The binder covers an exposed loop on archaeal ferrous iron transport protein A, along with the neighbouring strand and short helix. This surface mixes greasy side chains with charged ones, and an antibody Fv meets it with both chains. Every structure and outcome described here is computed rather than measured.

The target sequence: MNSRYERLSNAPENLELKIVRINSRNPIVRRKLMDLGLLPGTKVKIVRRAPLGDPIEISVKGYQLSLRICEAEHVIVAENGKVKQHDSTSFPKRR

The starting binder: VH: QVQLVESGGGVVQPGRSLRLSCAASGFTISSYNMHWVRQTPDRGLEWVAIIRSNSGKTFYADSVKGRFTISRDNYKNTLYLQMNSLRAEDTAVYFCARSNPSPRYGGAFDYWGQGTLVTVSS VL: DIQMTQSPSTLSASVGDRVTITCRASQSVDDLLAWYQQKPGKAPKLLIYKGSSLYTGVPSRFSGSGSGTEFTLTISGLQPDDFVTYYCLQTSGYATFGQGTKVEIK

The predicted pose of the binder on its target:
């Protein structure tokens, strides 16, 4: 059983991922990512990358947005259904 | 040490084809974004094509789309540019260059070859 | 398509001068801008990346500033080897070079 954490910036396109955590101590960056809906437990998928690799277009919560690679590198993800540590700490009210 | 060496330039007639090579050493080309960039005295530097690290996806400038193909051979550590249906405006010095996919570097081209001249004339 | 406009196209200066070269992008490129120096018959050499970060081995008389749509390269105390051509490069989406600025001896 492979449980692998990666930065969103390095993830393959079109793979459904789940956000594990935001790995930034900068409160401005953390706030921006949270305001965009990039929270632990949220499903996310890279739809496409720009030719030079920056920005990336991601799908989250039914909408698409453009994200700089320098922002995406702070978003830690795992392949959906392979993350075991989020089950007890996520406390998802809605499921 | 990182080194890029282009070859395959020359004089060709319009409508003909030419294949450029870029031999890389000191790094693994599949770990970097690899580019072709061309230069003329009157138009300056023009980005031509990229092959992306890992995925190997390719993208082209509109001026060459459909005529040029970028590719790589990871075993030979070599980048290629196949140029078909050449036109006079394709006359340029062709450079290969690399960029680090890490966002720390902003996609800047940190190492370049010395270039190979392509002349398209009747 | 993002267009880059460099100004001036040609700049005359003397050894020891401070000069400024400007690049303007047709839309925001955030900090995804690099500056290059090119000597005749040679490949471009990276000076500045990410708008303002000095590339290793580049003399500190070179500095970059700006973000979004307007960027500057400043050379403080021009040296004889600096009378060459400079280019900016944006890397947001596609890659686009400015048309170049030739720095000439007065």
């Amino acid at each position: 059983m492979n449980s692998r954490y990666e930065r969103l910036s390095n993830a393959p396109e079109n793979l459904e991922l789940k956000i594990v955590r935001i790995n930034s101590r900068n409160p401005i960056v953390r706030r921006k990512l949270m305001d965009l809906g990039l929270l632990p437990g949220t499903k996310v998928k890279i739809v496409r990358r720009a030719p030079l690799g920056d920005p990336i277009e991601i799908s989250v919560k039914g909408y698409q947005l453009s994200l700089r690679i320098c922002e995406a590198e702070h978003v830690i993800v795992a392949e959906n259904g392979k993350v075991k540590q989020h089950d007890s700490t996520s406390f998802p009210k809605r499921r | 040490q990182v080194q890029l060496v282009e070859s395959g330039g020359g004089v060709v007639q319009p409508g003909r084809s030419l294949r450029l090579s870029c031999a890389a050493s000191g790094f693994t080309i599949s770990s970097y974004n690899m580019h072709w960039v061309r230069q003329t005295p009157d138009r300056g530097l023009e980005w031509v094509a990229i092959i992306r690290s890992n995925s190997g996806k390719t993208f082209y400038a509109d001026s060459v789309k459909g005529r040029f193909t970028i590719s790589r051979d990871n075993y030979k550590n070599t980048l290629y540019l196949q140029m078909n249906s050449l036109r006079a405006e394709d006359t340029a010095v062709y450079f290969c260059a690399r960029s680090n996919p890490s966002p720390r570097y902003g996609g800047a081209f940190d190492y370049w070859g010395q270039g190979t001249l392509v002349t398209v004339s009747s | 398509d993002i267009q880059m406009t460099q100004s001036p196209s040609t700049l005359s200066a003397s050894v020891g001068d401070r000069v400024t070269i400007t690049c303007r992008a047709s839309q925001s490129v955030d900090d995804l801008l690099a500056w290059y120096q090119q000597k005749p018959g040679k490949a471009p050499k990276l000076l500045i990346y990410k708008g303002s970060s000095l590339y290793t081995g580049v003399p500190s008389r070179f500095s970059g500033s700006g973000s979004g749509t307007e960027f500057t390269l400043t050379i403080s105390g021009l040296q004889p080897d600096d009378f060459v051509t400079y280019y900016c490069l944006q890397t947001s989406g596609y890659a686009t070079f400015g048309q170049g600025t030739k720095v000439e001896i007065k």

Binder residues carry H: for the heavy chain or L: for the light chain, and target residues have no prefix. Numbering is sequential along each chain and follows no antibody scheme.

At the start, the target's Pro51 and Leu52 rest against the hydrophobic H:Trp47, H:Ile50, H:Phe59, L:Tyr94 and L:Ala95. L:Gly93 hydrogen-bonds to the same loop, backbone to backbone. Around this centre, H:Lys57 pairs with Glu13, L:Asp30 pairs with Arg68, and H:Pro103 lies on the helix.

## Mutant 1: CDR-H3 and CDR-L1

Q: How is H:G107N + L:D31E expected to bind, compared with the starting design?

A: Likely better, and it becomes the running best. H:Gly107 has no side chain and makes no lasting contact. Asparagine reaches Leu52, resting against it and hydrogen-bonding to its backbone, while H:His35 also comes into contact with that leucine. Neither L:Asp31 nor its glutamate replacement holds on to the target here. The contacts point toward the asparagine, but the mutations arrive together, so neither can claim the gain.

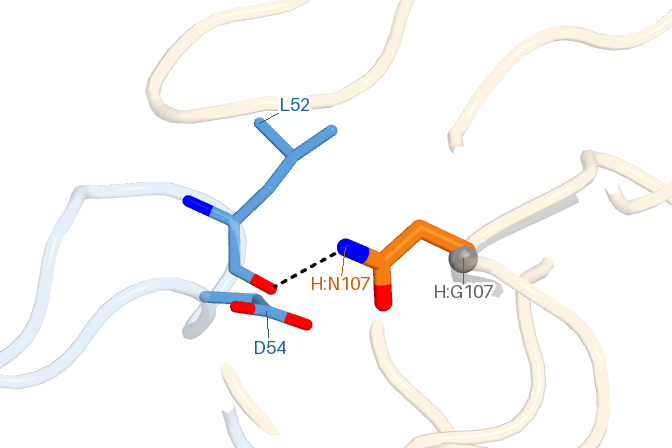
H:G107N beside Leu52 and Asp54, with the old side chain in gray, the new one in orange and target residues in blue. Only one of the repeated predictions is pictured each time, with dashes for its possible hydrogen bonds; the text goes by what most predictions agree on, which may be fewer bonds.

## Mutant 2: Position 92 in CDR-L3

Q: Is the binder predicted to bind better with L:S92Y?

A: Yes, better, and the mutation is carried forward. Serine's hydrogen bond to Arg68 gives way to a tyrosine ring lying against Pro55 and Arg68. Aromatic rings pair well with proline, and the broader contact probably outweighs the lost bond. L:Glu31 now forms a salt bridge with Arg68, although H:Trp47 slips off Leu52 and L:Leu32 off Asp54.

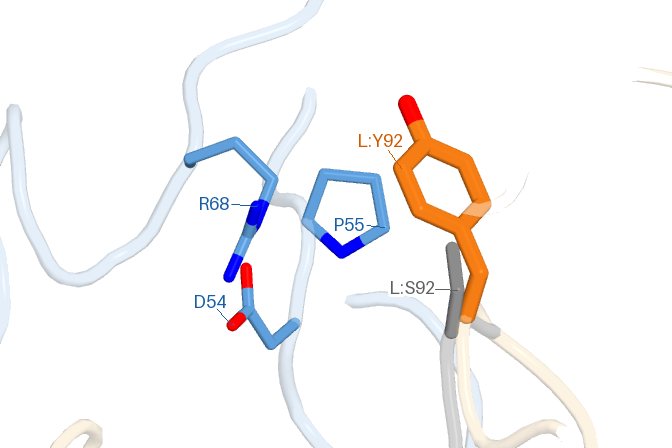
L:S92Y with the target's Asp54, Pro55 and Arg68.

## Mutant 3: Another ring at 92

Q: Would L:Y92H be a predicted improvement on the running best?

A: No, roughly equal, so tyrosine stays. The smaller histidine ring keeps Pro55 but loses Arg68, and H:Trp47 returns to Leu52. This suggests that a ring against Pro55 is the useful feature at this position.

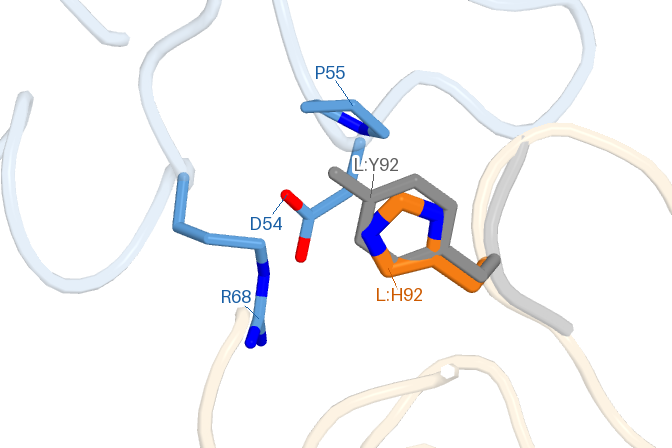
L:Y92H near Asp54, Pro55 and Arg68.

## Mutant 4: Position 32 in CDR-L1

Q: If I order L:L32W, should I expect better or worse binding?

A: Much worse, by the prediction, and it is set aside. L:Leu32 sits against Arg68. With tryptophan, the complex cannot be placed with confidence, so there are no new contacts to read. The large double ring may simply not fit.

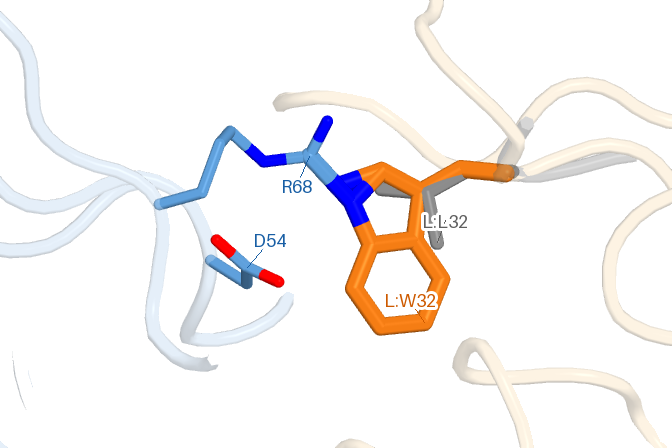
L:L32W with Asp54 and Arg68.

## Mutant 5: CDR-H1 and CDR-H2

Q: Is H:N33W + H:F59M a predicted upgrade or downgrade?

A: A large downgrade, and neither mutation is kept. H:Asn33 only grazes Leu52, whereas tryptophan presses against Leu52 and Gly53. Methionine takes over phenylalanine's contact with Pro51. H:His35 loses Leu52, while H:Trp47 regains it and H:Asn107 recovers a backbone hydrogen bond that comes and goes between models. Crowding at the loop tip or losing the ring beside Pro51 could each be responsible.

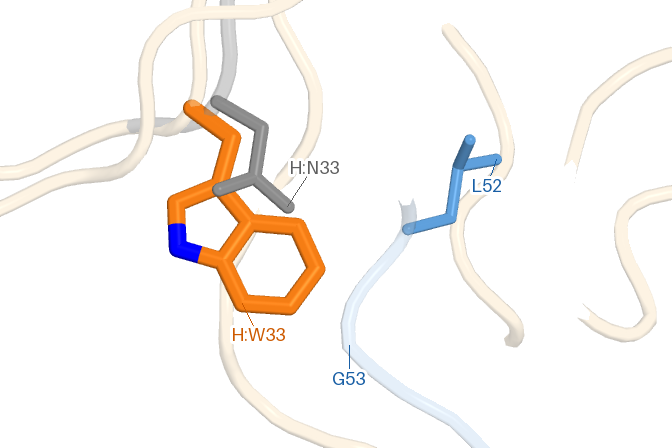
H:N33W against Leu52 and Gly53.

## Mutant 6: Position 52 in CDR-H2

Q: What is the expected effect of H:R52F?

A: Binding is likely to be strongly impaired, so arginine stays. H:Arg52 lies along the target's Arg49, despite their shared charge, and hydrogen-bonds to the backbone of Ala50. Phenylalanine gives up both and touches Leu52 and Gly53 instead. Its ring cannot donate that hydrogen bond, which may explain the drop. Renewed Leu52 contacts from H:Trp47 and H:Asn107 do not make up for it.

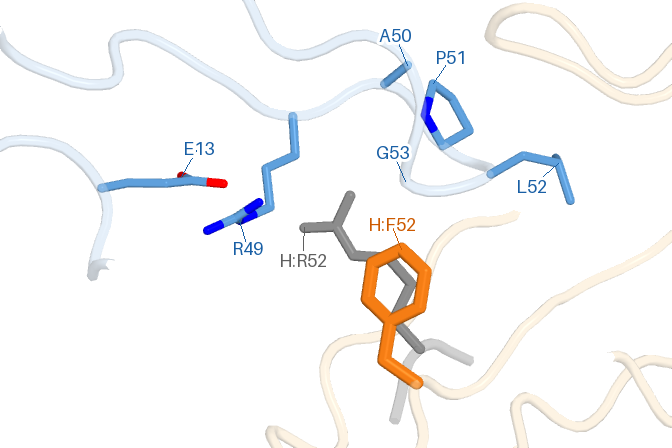
H:R52F with Glu13 and the stretch from Arg49 to Gly53.

## Mutant 7: Position 30 in CDR-L1

Q: Does L:D30Y improve predicted binding?

A: No, it is about the same, and aspartate is retained. Tyrosine still rests on Arg68 but cannot form aspartate's salt bridge. Meanwhile, H:Trp47 and H:Asn107 renew their Leu52 contacts, and L:Leu32 reaches Asp54 again. The salt bridge seems replaceable, perhaps because a ring also suits arginine and L:Glu31 still offers a negative charge nearby.

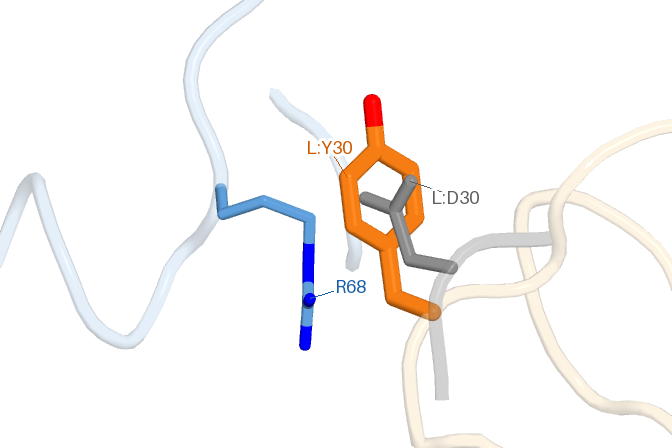
L:D30Y beside Arg68.

## Mutant 8: CDR-H3 and CDR-L3

Q: Is H:P103F + L:A95V expected to improve on the running best?

A: No, the two are roughly level, and the running best stands. Phenylalanine covers Ile69 and Cys70, as proline does, and extends to Glu73. Valine, like alanine, only brushes Leu52. H:Arg52 also sits close to the like-charged Arg49. Covering more of the helix brings no net gain in this combination.

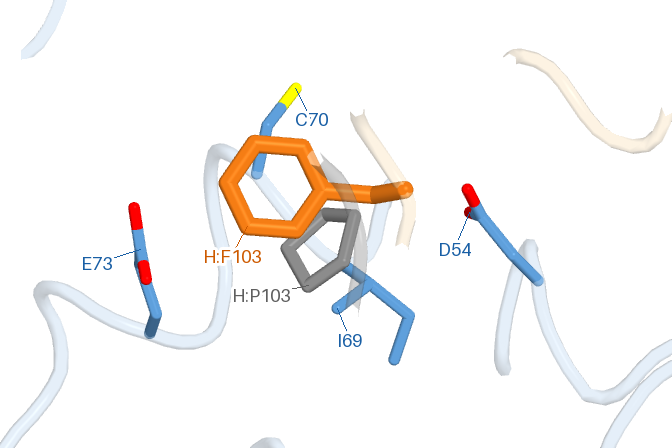
H:P103F with Asp54, Ile69, Cys70 and Glu73.

## Mutant 9: Positions 52 and 59 in CDR-H2

Q: Would an order of H:R52Y + H:F59L get me a better or worse predicted binder?

A: A far worse one, and both mutations are dropped. They replace the arginine that bonds to Ala50 and the ring that covers Pro51, and no reliable binding arrangement emerges. The result agrees with H:R52F, though the leucine may share the blame.

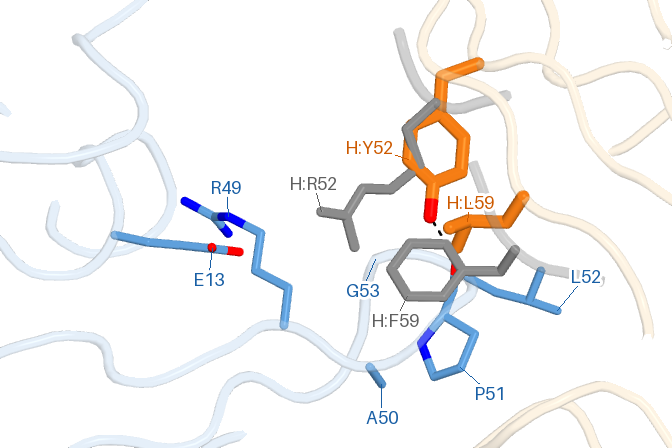
H:R52Y + H:F59L with Glu13 and the stretch from Arg49 to Gly53.

## Mutant 10: Both CDR3 loops

Q: For modelled binding, is H:P103A + L:Y94T an upgrade or a downgrade?

A: An upgrade, and the pair joins the running best. Alanine keeps proline's contacts with Ile69 and Cys70, and threonine keeps tyrosine's contact with Pro51. Smaller side chains evidently suffice, but the unchanged partners do not explain the gain, and either mutation could be behind it.

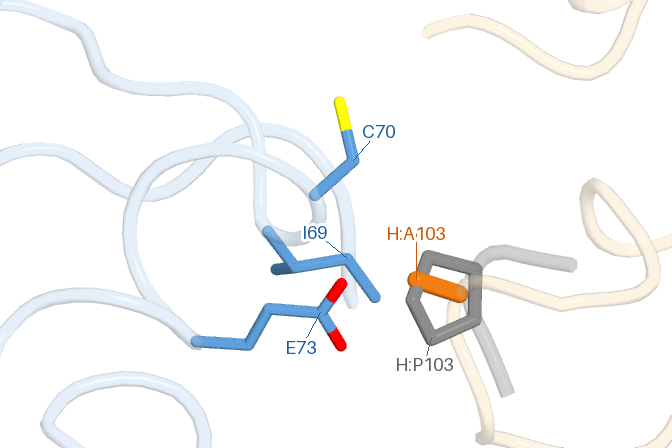
H:P103A beside Ile69, Cys70 and Glu73.

## Mutant 11: Position 33 in CDR-H1

Q: How is H:N33S expected to compare with the running best?

A: Likely comparable, so asparagine remains. Serine loses the faint touch on Leu52, while H:Asn107 again bonds to that residue's backbone. The side chain of H:Asn33 appears to contribute little.

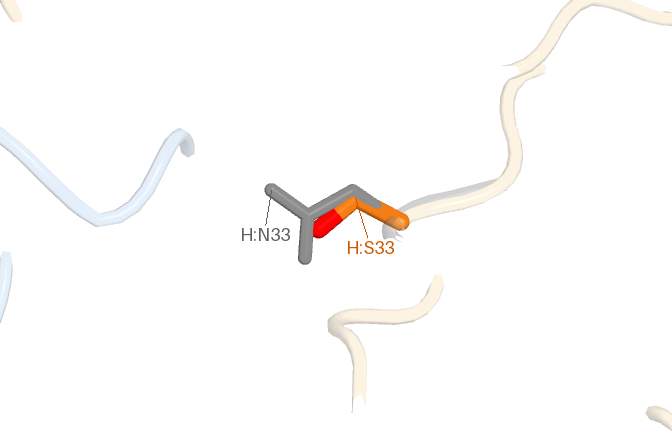
H:N33S, with the old binder laid onto the new pose and no target residue near enough to draw.

## Mutant 12: A charge at 32

Q: Is binding predicted to be better with L:L32E?

A: No, worse, and leucine stays. Glutamate keeps the contact with Arg68 and adds a salt bridge, but it also puts a negative charge near Asp54. Repulsion there plausibly outweighs the new pairing. H:His35 loses Leu52 as well, while H:Arg52 picks up Gly53. Together with the tryptophan result, this suggests the spot suits a medium-sized, uncharged side chain.

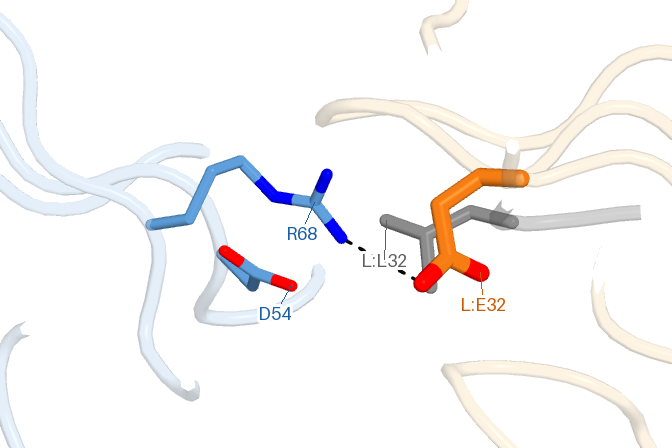
L:L32E with Asp54 and Arg68.

## Mutant 13: Positions 107 and 30

Q: Is H:N107F + L:D30I predicted to be an improvement?

A: No, a big step backward, and it is discarded. Phenylalanine leaves asparagine's place on Leu52 and meets Asp54, a poor partner for a greasy ring. Isoleucine touches Arg68 without aspartate's salt bridge. H:Ala103 loses Cys70, and L:Leu32 loses Arg68. Since L:D30Y gives up the same salt bridge at no clear cost, suspicion leans toward the phenylalanine, but isoleucine is not tested alone.

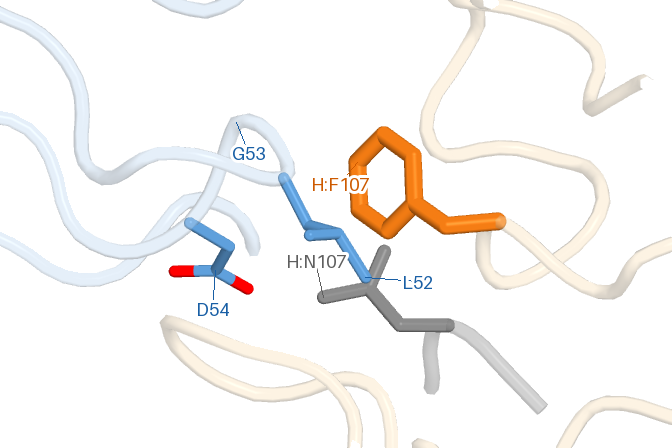
H:N107F with Leu52, Gly53 and Asp54.

## Mutant 14: Positions 57 and 59 in CDR-H2

Q: Before I order H:K57Y + H:F59I, is it expected to bind better or worse?

A: Worse; predicted binding drops sharply, and the running best holds. Lysine's salt bridge with Glu13 disappears, and tyrosine finds no stable partner. Isoleucine still touches Pro51, and H:Arg52 gains a hydrogen bond to that proline's backbone. The lost charge, the lost ring at H:59 or both could account for the fall.

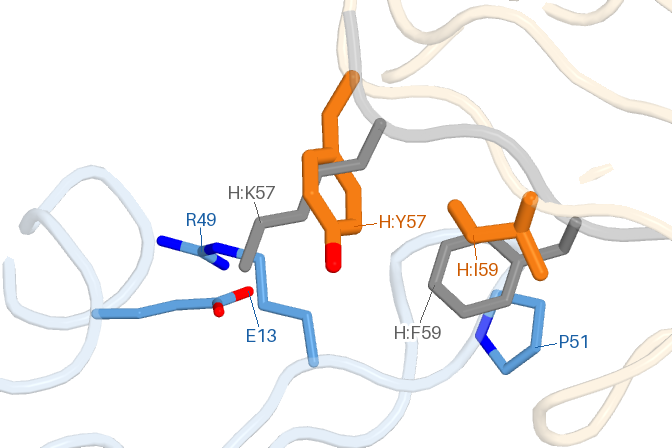
H:K57Y + H:F59I with Glu13, Arg49 and Pro51.

## Mutant 15: CDR-H2 and CDR-L3

Q: Does H:F59M + L:T91Y model as an upgrade or a downgrade?

A: A steep downgrade, so neither mutation is adopted. Methionine keeps the Pro51 contact, but tyrosine only skims Leu52 and Asp54, where L:Thr91 sits firmly on Leu52. H:His35 loses Leu52 and H:Ile50 loses Pro51, even as H:Arg52 and H:Asn107 gain hydrogen bonds to the loop's backbone. The hydrophobic centre seems to loosen, though the cause cannot be pinned on one mutation.

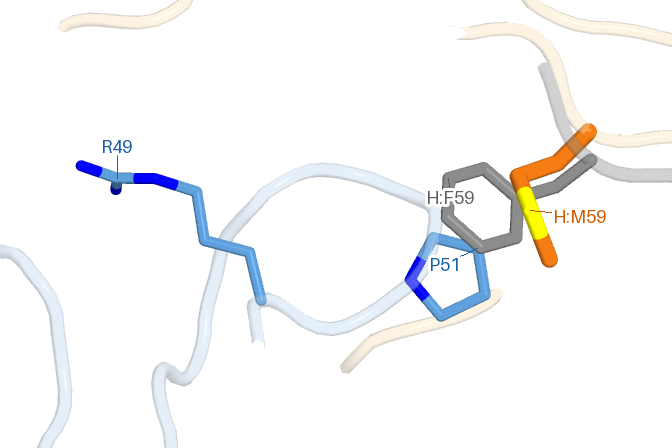
H:F59M near Arg49 and Pro51.

## What the target wants

The best design overall is mutant 10, which carries H:P103A + H:G107N + L:D31E + L:S92Y + L:Y94T. Its interface is modelled with confidence, and it is predicted to bind far better than the starting design.

The final binder: VH: QVQLVESGGGVVQPGRSLRLSCAASGFTISSYNMHWVRQTPDRGLEWVAIIRSNSGKTFYADSVKGRFTISRDNYKNTLYLQMNSLRAEDTAVYFCARSNPSARYGNAFDYWGQGTLVTVSS VL: DIQMTQSPSTLSASVGDRVTITCRASQSVDELLAWYQQKPGKAPKLLIYKGSSLYTGVPSRFSGSGSGTEFTLTISGLQPDDFVTYYCLQTYGTATFGQGTKVEIK

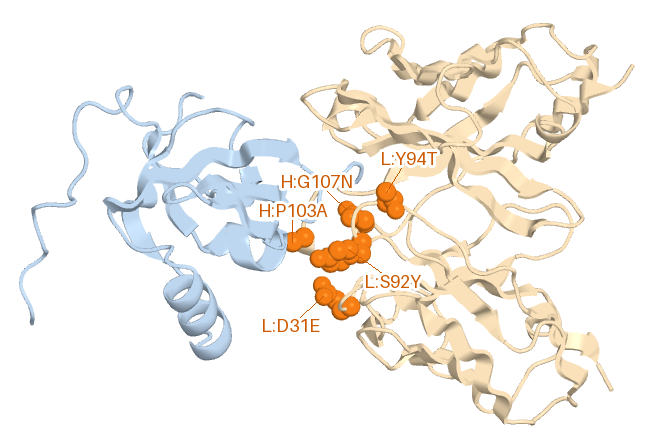
The whole final complex, with the target in pale blue, the binder in pale orange and side chains that differ from the start as orange spheres.

The predictions favor a close fit around Pro51 and Leu52. H:His35, H:Ile50, H:Asn107, L:Thr91 and L:Ala95 surround the leucine, while L:Gly93 bonds to the backbone of Leu52 and Asp54. H:Ile50, H:Phe59 and L:Thr94 cover the proline. Every mutant that replaces H:Phe59 fares much worse, though always alongside a second mutation. The same caveat applies to the large rings at H:33, H:107 and L:91, which are best avoided.

Around that centre, the predictions favor arginine at H:52, where it bonds to the Ala50 backbone and, in the final model, joins H:Lys57 in pairing with Glu13. They favor a ring at L:92 against Pro55, and alanine is enough at H:103 on the helix. Acidic side chains at L:30 and L:31 suit Arg68, although tyrosine serves about as well at L:30. At L:32 they favor leucine, and argue against both tryptophan's bulk and a negative charge so close to Asp54.